The binder covers a patch of the DUF1828 domain-containing protein from Listeria monocytogenes made of several strands, their neighboring loops and part of a helix. This surface mixes nonpolar side chains with charged groups and exposed backbone. Everything said here about binding comes from computed structures, and none of it has been measured.

Target sequence: MLGSEDLKTIYNNWIVKKFAYKDINSGVIRIDTPFFDRHNDSLILYALIDSNNNIVLTDGGYVLDDLESSGVDIIASPKKTELLKKHLNSYGVNLKDSDLSIKTNVKDFPHHKHRLLQAMLFTNDMFMLRKKK

Starting minibinder, 77 residues: SSSSSSSEESEEENRRLLREAREYRREAEELGVKNDENLILANRMLDEAIEEGEASYEGLEFIAMQLSRVLRRARRR

The binder meets the target mainly through its second and third helices. Each mutant is built on, and compared with, the best design so far, called the template. Mutations always refer to the binder.

## Mutant 1

What does E37I/E58M/R76K do to the starting design? It is predicted to be highly damaging. On the second helix, isoleucine gives up the salt bridge from E37 to target K96. On the third, methionine lies against target K22 and R30 but cannot pair with K22 as E58 did. K76 keeps the arginine's salt bridges, so the lost acids are likelier causes, along with binder R69 losing its bonds to target D97 and D99.

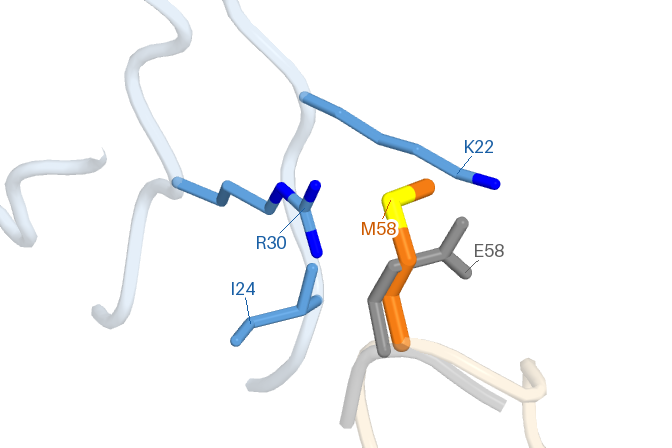
E58M beside target K22, I24 and R30, with the old side chain gray, the new one orange and target residues blue. The close-ups each come from a single predicted structure, whose polar contacts are dashed; the text follows the consensus of the predictions, so the two can differ.

## Mutant 2

How does E37S/M65H/R77Q fare? The prediction is advantageous, and this becomes the template. S37 trades the salt bridge with target K96 for a hydrogen bond to target D97. On the third helix, M65 only grazed the target, whereas histidine hydrogen-bonds to target D65. Position 77 makes no lasting contact either way. The new polar bonds plausibly help, though their effects cannot be separated.

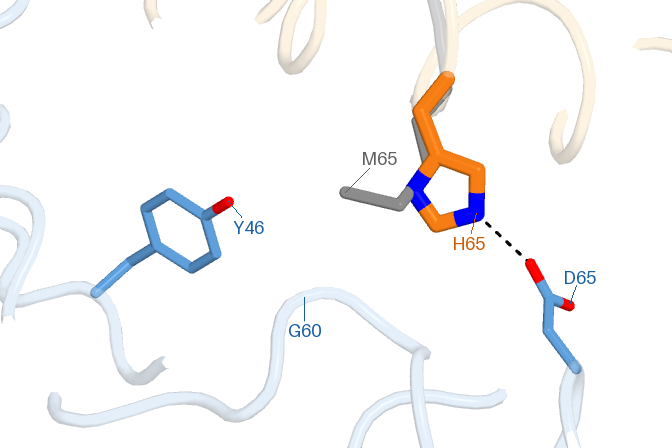
M65H with target Y46, G60 and D65.

## Mutant 3

What follows from S37Q/M45L/H65G? This mutant is predicted to be damaging. Q37 and G65 forfeit the hydrogen bonds to target D97 and D65. On the second helix, M45 rested on target I24, N25 and V28, while leucine reaches only target N25 and S26. A long, unbranched side chain may fit this spot better.

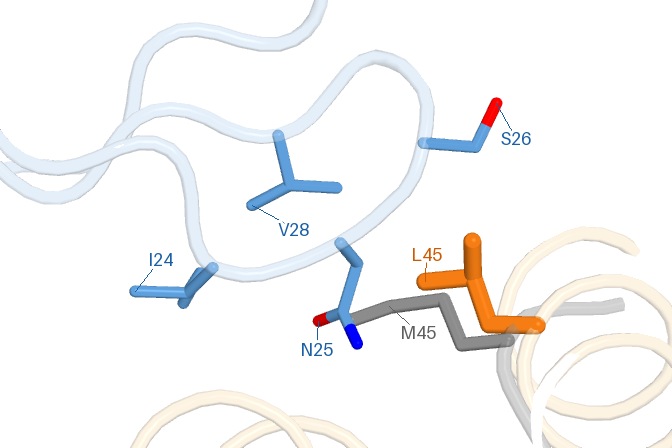
M45L with target I24, N25, S26 and V28.

## Mutant 4

What about N38R/S56I/E58D? The model rates it damaging. R38 still bonds to the backbone of target D97, loop residue I56 gains packing on target K22 and I24, and D58 pairs with target K22 and R30. These local contacts do not explain the decline, but binder R69 and R73 lose backbone bonds to target S98 and D97, which may matter more.

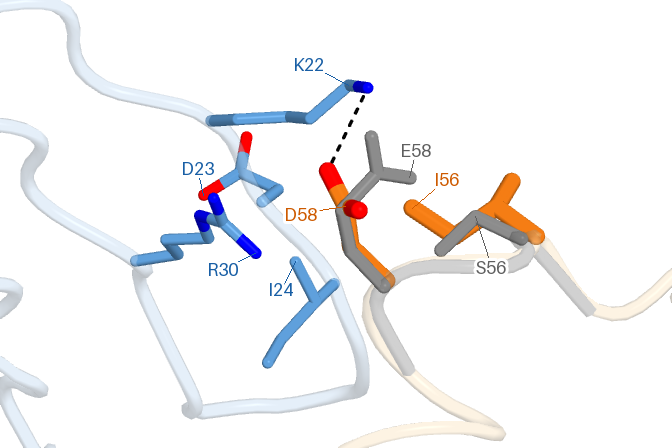
E58D and S56I with target K22, D23, I24 and R30.

## Mutant 5

How does S56D/G59A/R76A compare? It is predicted to be advantageous and becomes the template. S56 only brushed the target, but aspartate forms a salt bridge with target K22. Nearby on the third helix, alanine adds a methyl group against target I24, and it generally suits a helix better than glycine. A76 abandons the salt bridge to target D73, which appears dispensable alongside these gains.

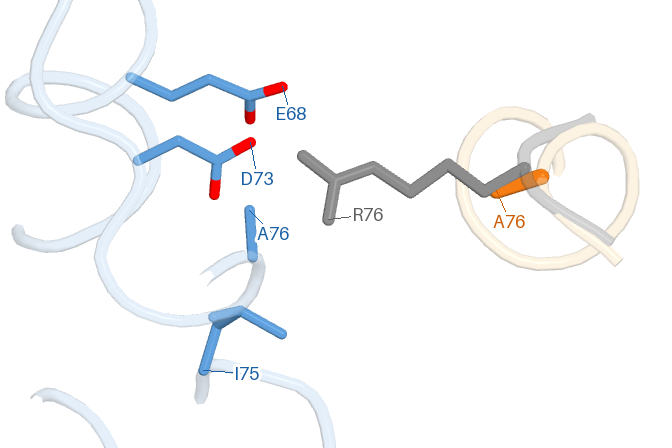
R76A with target E68, D73, I75 and A76.

## Mutant 6

What is the effect of S5G/E27Q/E54G? The mutations are predicted to be tolerated, with essentially no change, and the template stays. Binder positions 5 and 27 lie in the first helix and 54 in a loop. None holds a contact with the target before or after, which probably explains the indifference.

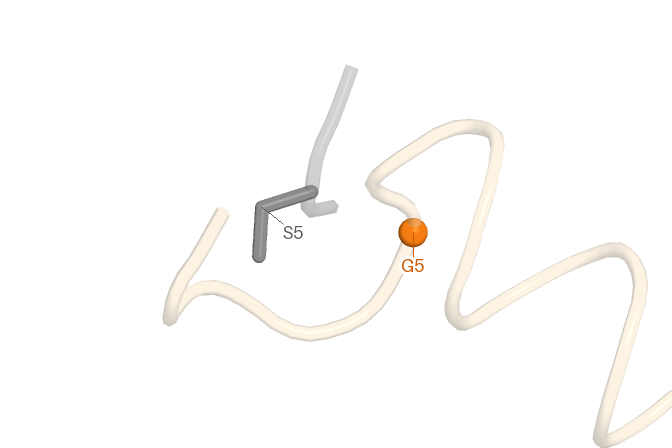
S5G, with the old binder laid onto the new pose and no target residue near enough to draw.

## Mutant 7

What happens with L41N/E58R/Q66N? The predicted result is severely damaging, with no reliable binding pose. In the template, L41 packs against target L48, E58 pairs with target K22, and Q66 bonds to the backbone of target G60. The mutant makes the first polar, puts a positive charge near the lysine and shortens the glutamine's reach. Any of these could be responsible.

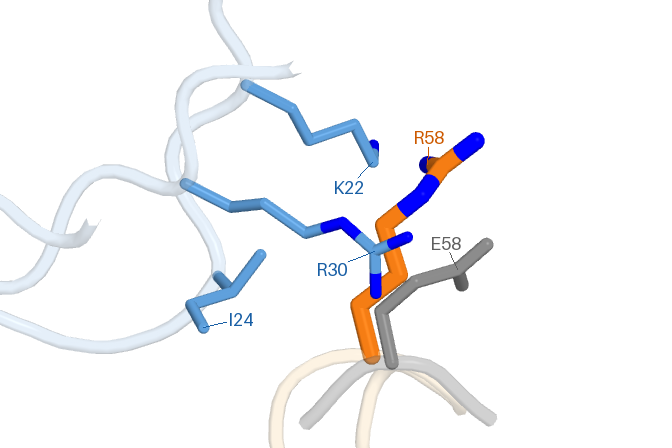
E58R with target K22, I24 and R30.

## Mutant 8

Where does E48N/F62L/R69K lead? It is expected to be very damaging. N48 bonds to target N25 but loses the glutamate's bonds to target S26. L62 keeps target Y46 but loses I24. K69 retains links to target G60 and D99, yet misses the backbone of D97. Each replacement does only part of the old job, perhaps because it is smaller.

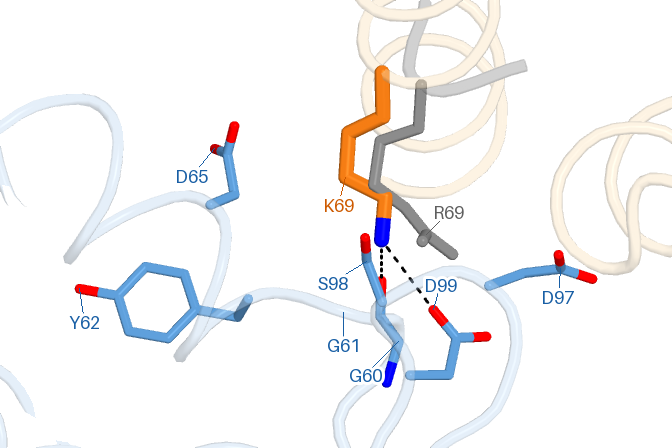
R69K with target G60, D65, D97 and D99 and their neighbors.

## Mutant 9

How does D56S/H65M/V70I perform? Modelling finds it damaging. Positions 56 and 65 return to their starting residues, losing the salt bridge to target K22 and the hydrogen bond to target D65. M65 packs on target Y46 instead, and position 70 stays out of contact. This suggests that D56, H65 or both contributed to the earlier gains.

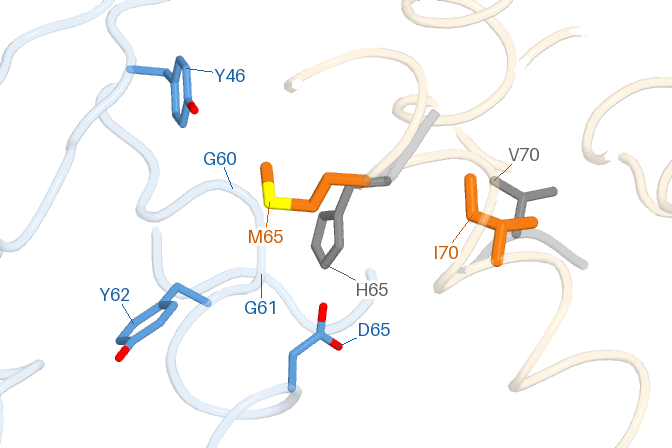
H65M and V70I with target Y46, G60, G61, Y62 and D65.

## Mutant 10

What does L41G/M45K/E58A bring? It is predicted to be heavily damaging, and no dependable pose emerges. Glycine removes the side chain that covered target L48, lysine brings charge to nonpolar target I24 and V28, and alanine cannot pair with target K22. Nonpolar packing and charge pairing probably suffer together.

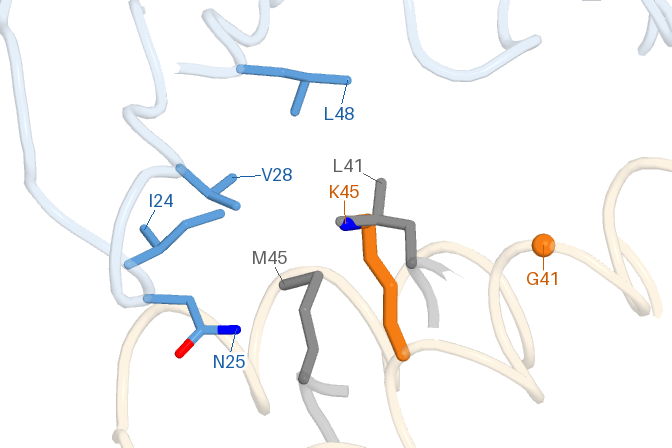
M45K and L41G with target I24, N25, V28 and L48.

## Mutant 11

What comes of R44N/E58L/E61R? The forecast is strongly damaging, and the binder sits differently. In the template, R44 bonds to target N25 and S26, E58 to target K22, and E61 to target Y62. Now N44 meets target I24 and R30, L58 meets target H39, and R61 pairs with target D65. The original polar contacts may help fix the binder's position.

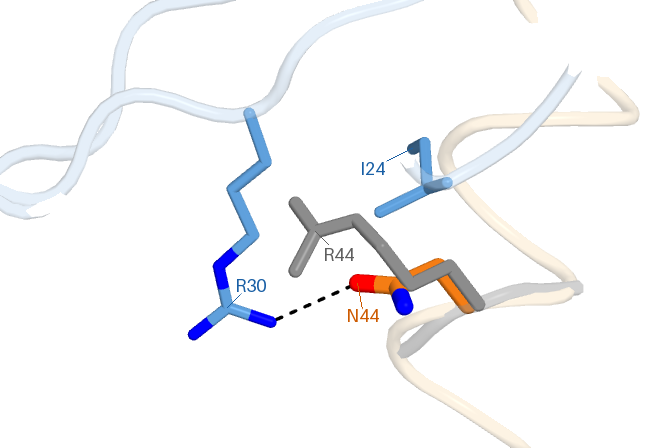
R44N with target I24 and R30, the old binder laid onto the new pose.

## Mutant 12

How does D56E/F62W/R73K turn out? Predictions show it to be highly damaging. E56 still pairs with target K22, and W62 still touches target I24 and Y46. K73, however, loses the arginine's hold on target D97, and binder M45 slips off target I24 and V28. The larger ring may displace M45, though this is not tested alone.

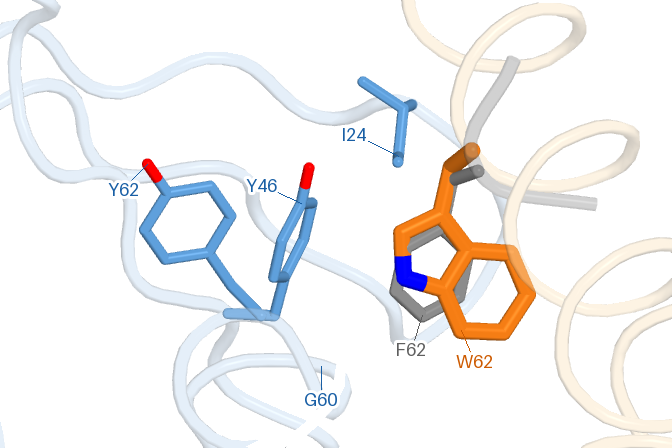
F62W with target I24, Y46, G60 and Y62.

## Mutant 13

What is the outcome of R69Q/R72V/R73K? Severe damage is predicted. These third-helix arginines face an acidic stretch of the target. Q69 loses the salt bridge to target D99 and the backbone bonds to G60 and D97, while V72 loses target D65. K73 pairs with target D97 but no longer bonds to its backbone. Both positive charge and arginine's ability to donate several hydrogen bonds seem useful here.

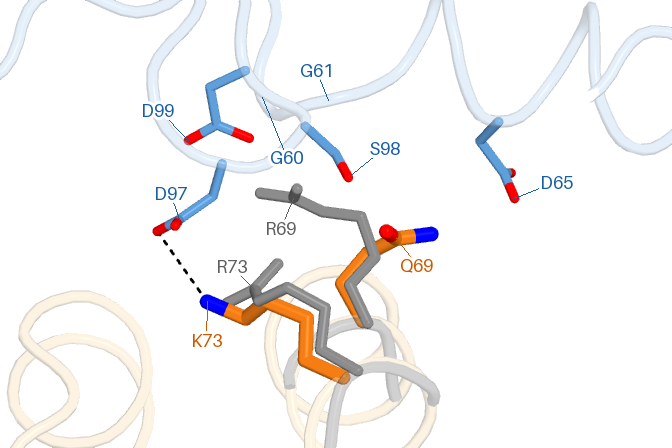
R69Q and R73K with target G60, D65, D97 and D99 and their neighbors.

## Mutant 14

And E48V/E61F/R69V? This combination is predicted to be very damaging, leaving the pose uncertain. The old side chains hydrogen-bond to target S26, Y62 and the G60 and D97 backbones, respectively. Their nonpolar replacements cannot, and valine is also a poor helix former, so the interface and the helices may both suffer.

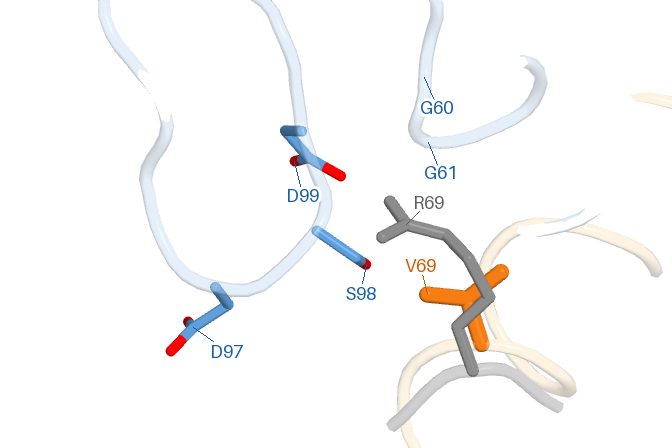
R69V with target G60, G61, D97, S98 and D99.

## Mutant 15

What does L41W/H65M/Q66F produce? The computed effect is greatly damaging, and the binder cannot be placed with confidence. Tryptophan may crowd the spot where leucine meets target L48. M65 and F66 give up the side chains that bonded to target D65 and G60. H65M also appears in the milder mutant 9, which casts suspicion on the aromatics.

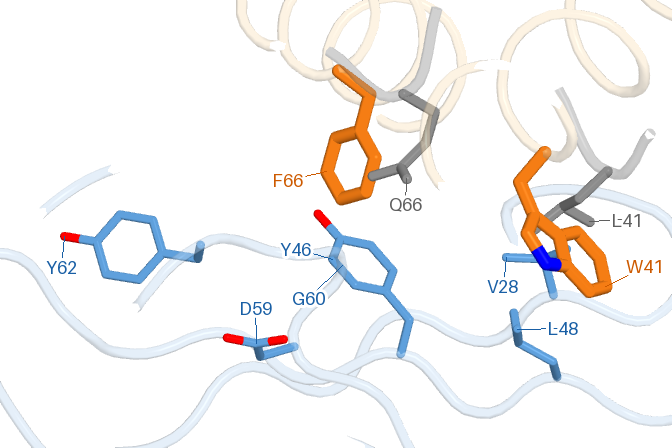
L41W and Q66F with target V28, Y46, L48, D59, G60 and Y62.

## Mutant 16

How about E61M/F62V/R69K? It too is predicted to be severely damaging, with no trustworthy pose. Methionine lacks the carboxylate that bonded to target Y62, and valine is probably too small to span target I24 and Y46. Lysine keeps the charge at 69 but offers fewer ways to bond around target D97 and D99.

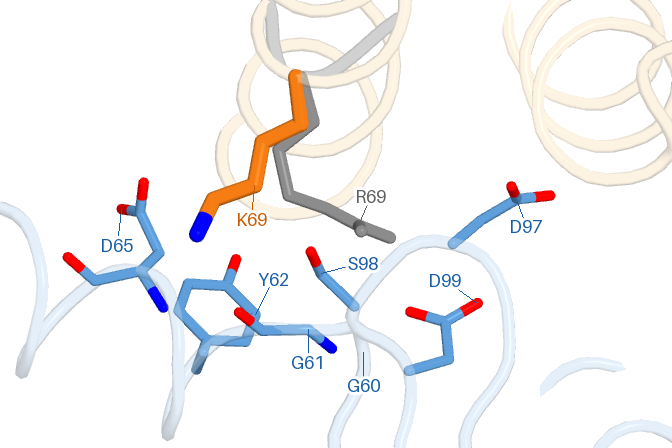
R69K with target G60, D65, D97 and D99 and their neighbors, the mutant laid onto the template's pose.

## Mutant 17

What results from N38R/R44E/Q66N? The model calls it highly damaging and finds no convincing pose. R38 replaces a compact hydrogen-bond partner of target D99. Glutamate at 44 cannot donate to the backbone of target S26 as arginine can, and N66 may fall short of target G60. R38 keeps a pose in mutant 4, so it is unlikely to be the sole cause.

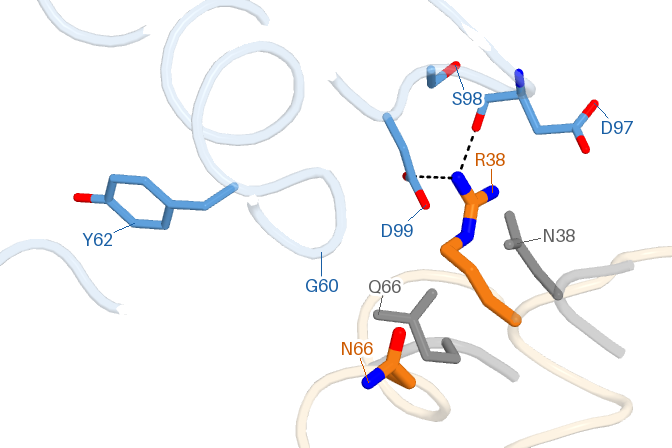
N38R and Q66N with target G60, Y62, D97, S98 and D99.

## Mutant 18

How does M45G/E48L/F62I behave? A strongly damaging effect is predicted, again without a settled pose. M45 and F62 both pack on target I24, so shrinking them together probably leaves a gap in the nonpolar center. Leucine at 48 also cannot replace the glutamate's hydrogen bonds to target S26.

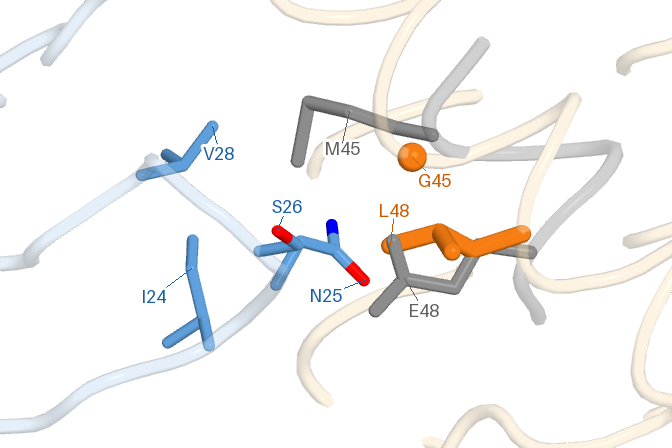
E48L and M45G with target I24, N25, S26 and V28.

## Mutant 19

What does L41Y/E48Q/R73K do? It is predicted to be very damaging. Y41 keeps target L48 and adds V28, but Q48 bonds to target N25 in place of S26, and binder R44 lets go of both. K73 keeps the salt bridge to target D97 without the backbone bond. The added packing apparently does not make up for the lost hydrogen bonds.

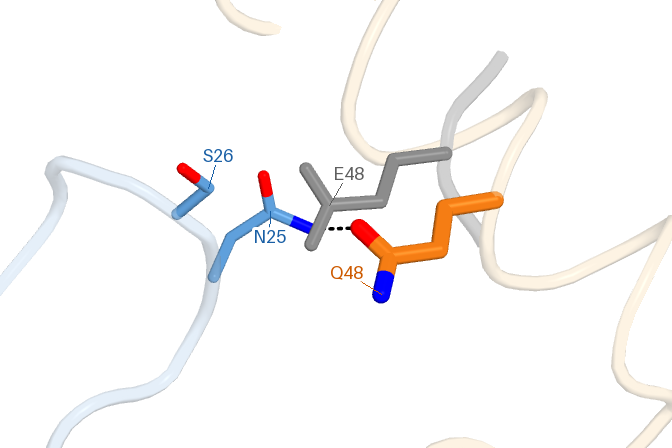
E48Q with target N25 and S26.

## What the target wants

The best design is mutant 5, which carries E37S/S56D/G59A/M65H/R76A/R77Q. It is predicted to bind better than the start, with a confidently modelled interface.

Final sequence: SSSSSSSEESEEENRRLLREAREYRREAEELGVKNDSNLILANRMLDEAIEEGEADYEALEFIAHQLSRVLRRARAQ

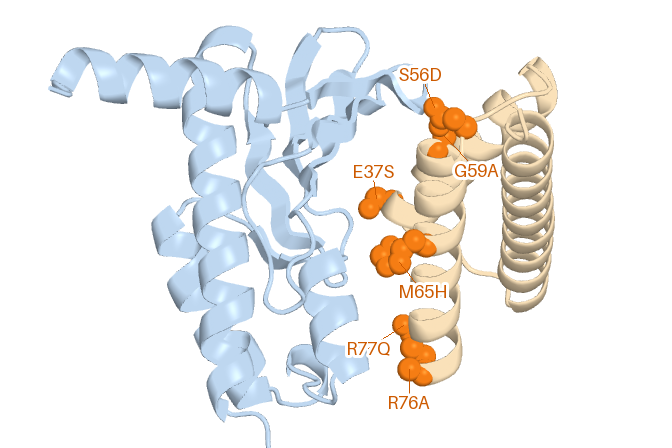
The final complex, with the target pale blue, the binder pale orange and side chains that differ from the start as orange spheres.

Because mutations came in groups, preferences at single positions are inferences. The predictions favor a closely fitted nonpolar center, with binder L41 on target L48, M45 on target I24 and V28, F62 on target I24 and Y46, and a small A59 beside target I24.

Around it, they favor matched charges: binder D56 and E58 at target K22, and binder R69, R72 and R73 at target D99, D65 and D97. Hydrogen bonds complete the rim, from binder R44 and E48 to target N25 and S26, N38 to target D99, E61 to target Y62, H65 to target D65, and Q66 to the target's G60 backbone.

The predictions argue against enlarging or shrinking binder positions 41 and 62, replacing M45, removing the acid at 58, or making the rim nonpolar. Even similar-looking swaps, such as lysine at 69 or 73 and glutamine at 48, appear only in much poorer mutants. Positions away from the interface, such as 5, 27 and 54, leave room for change.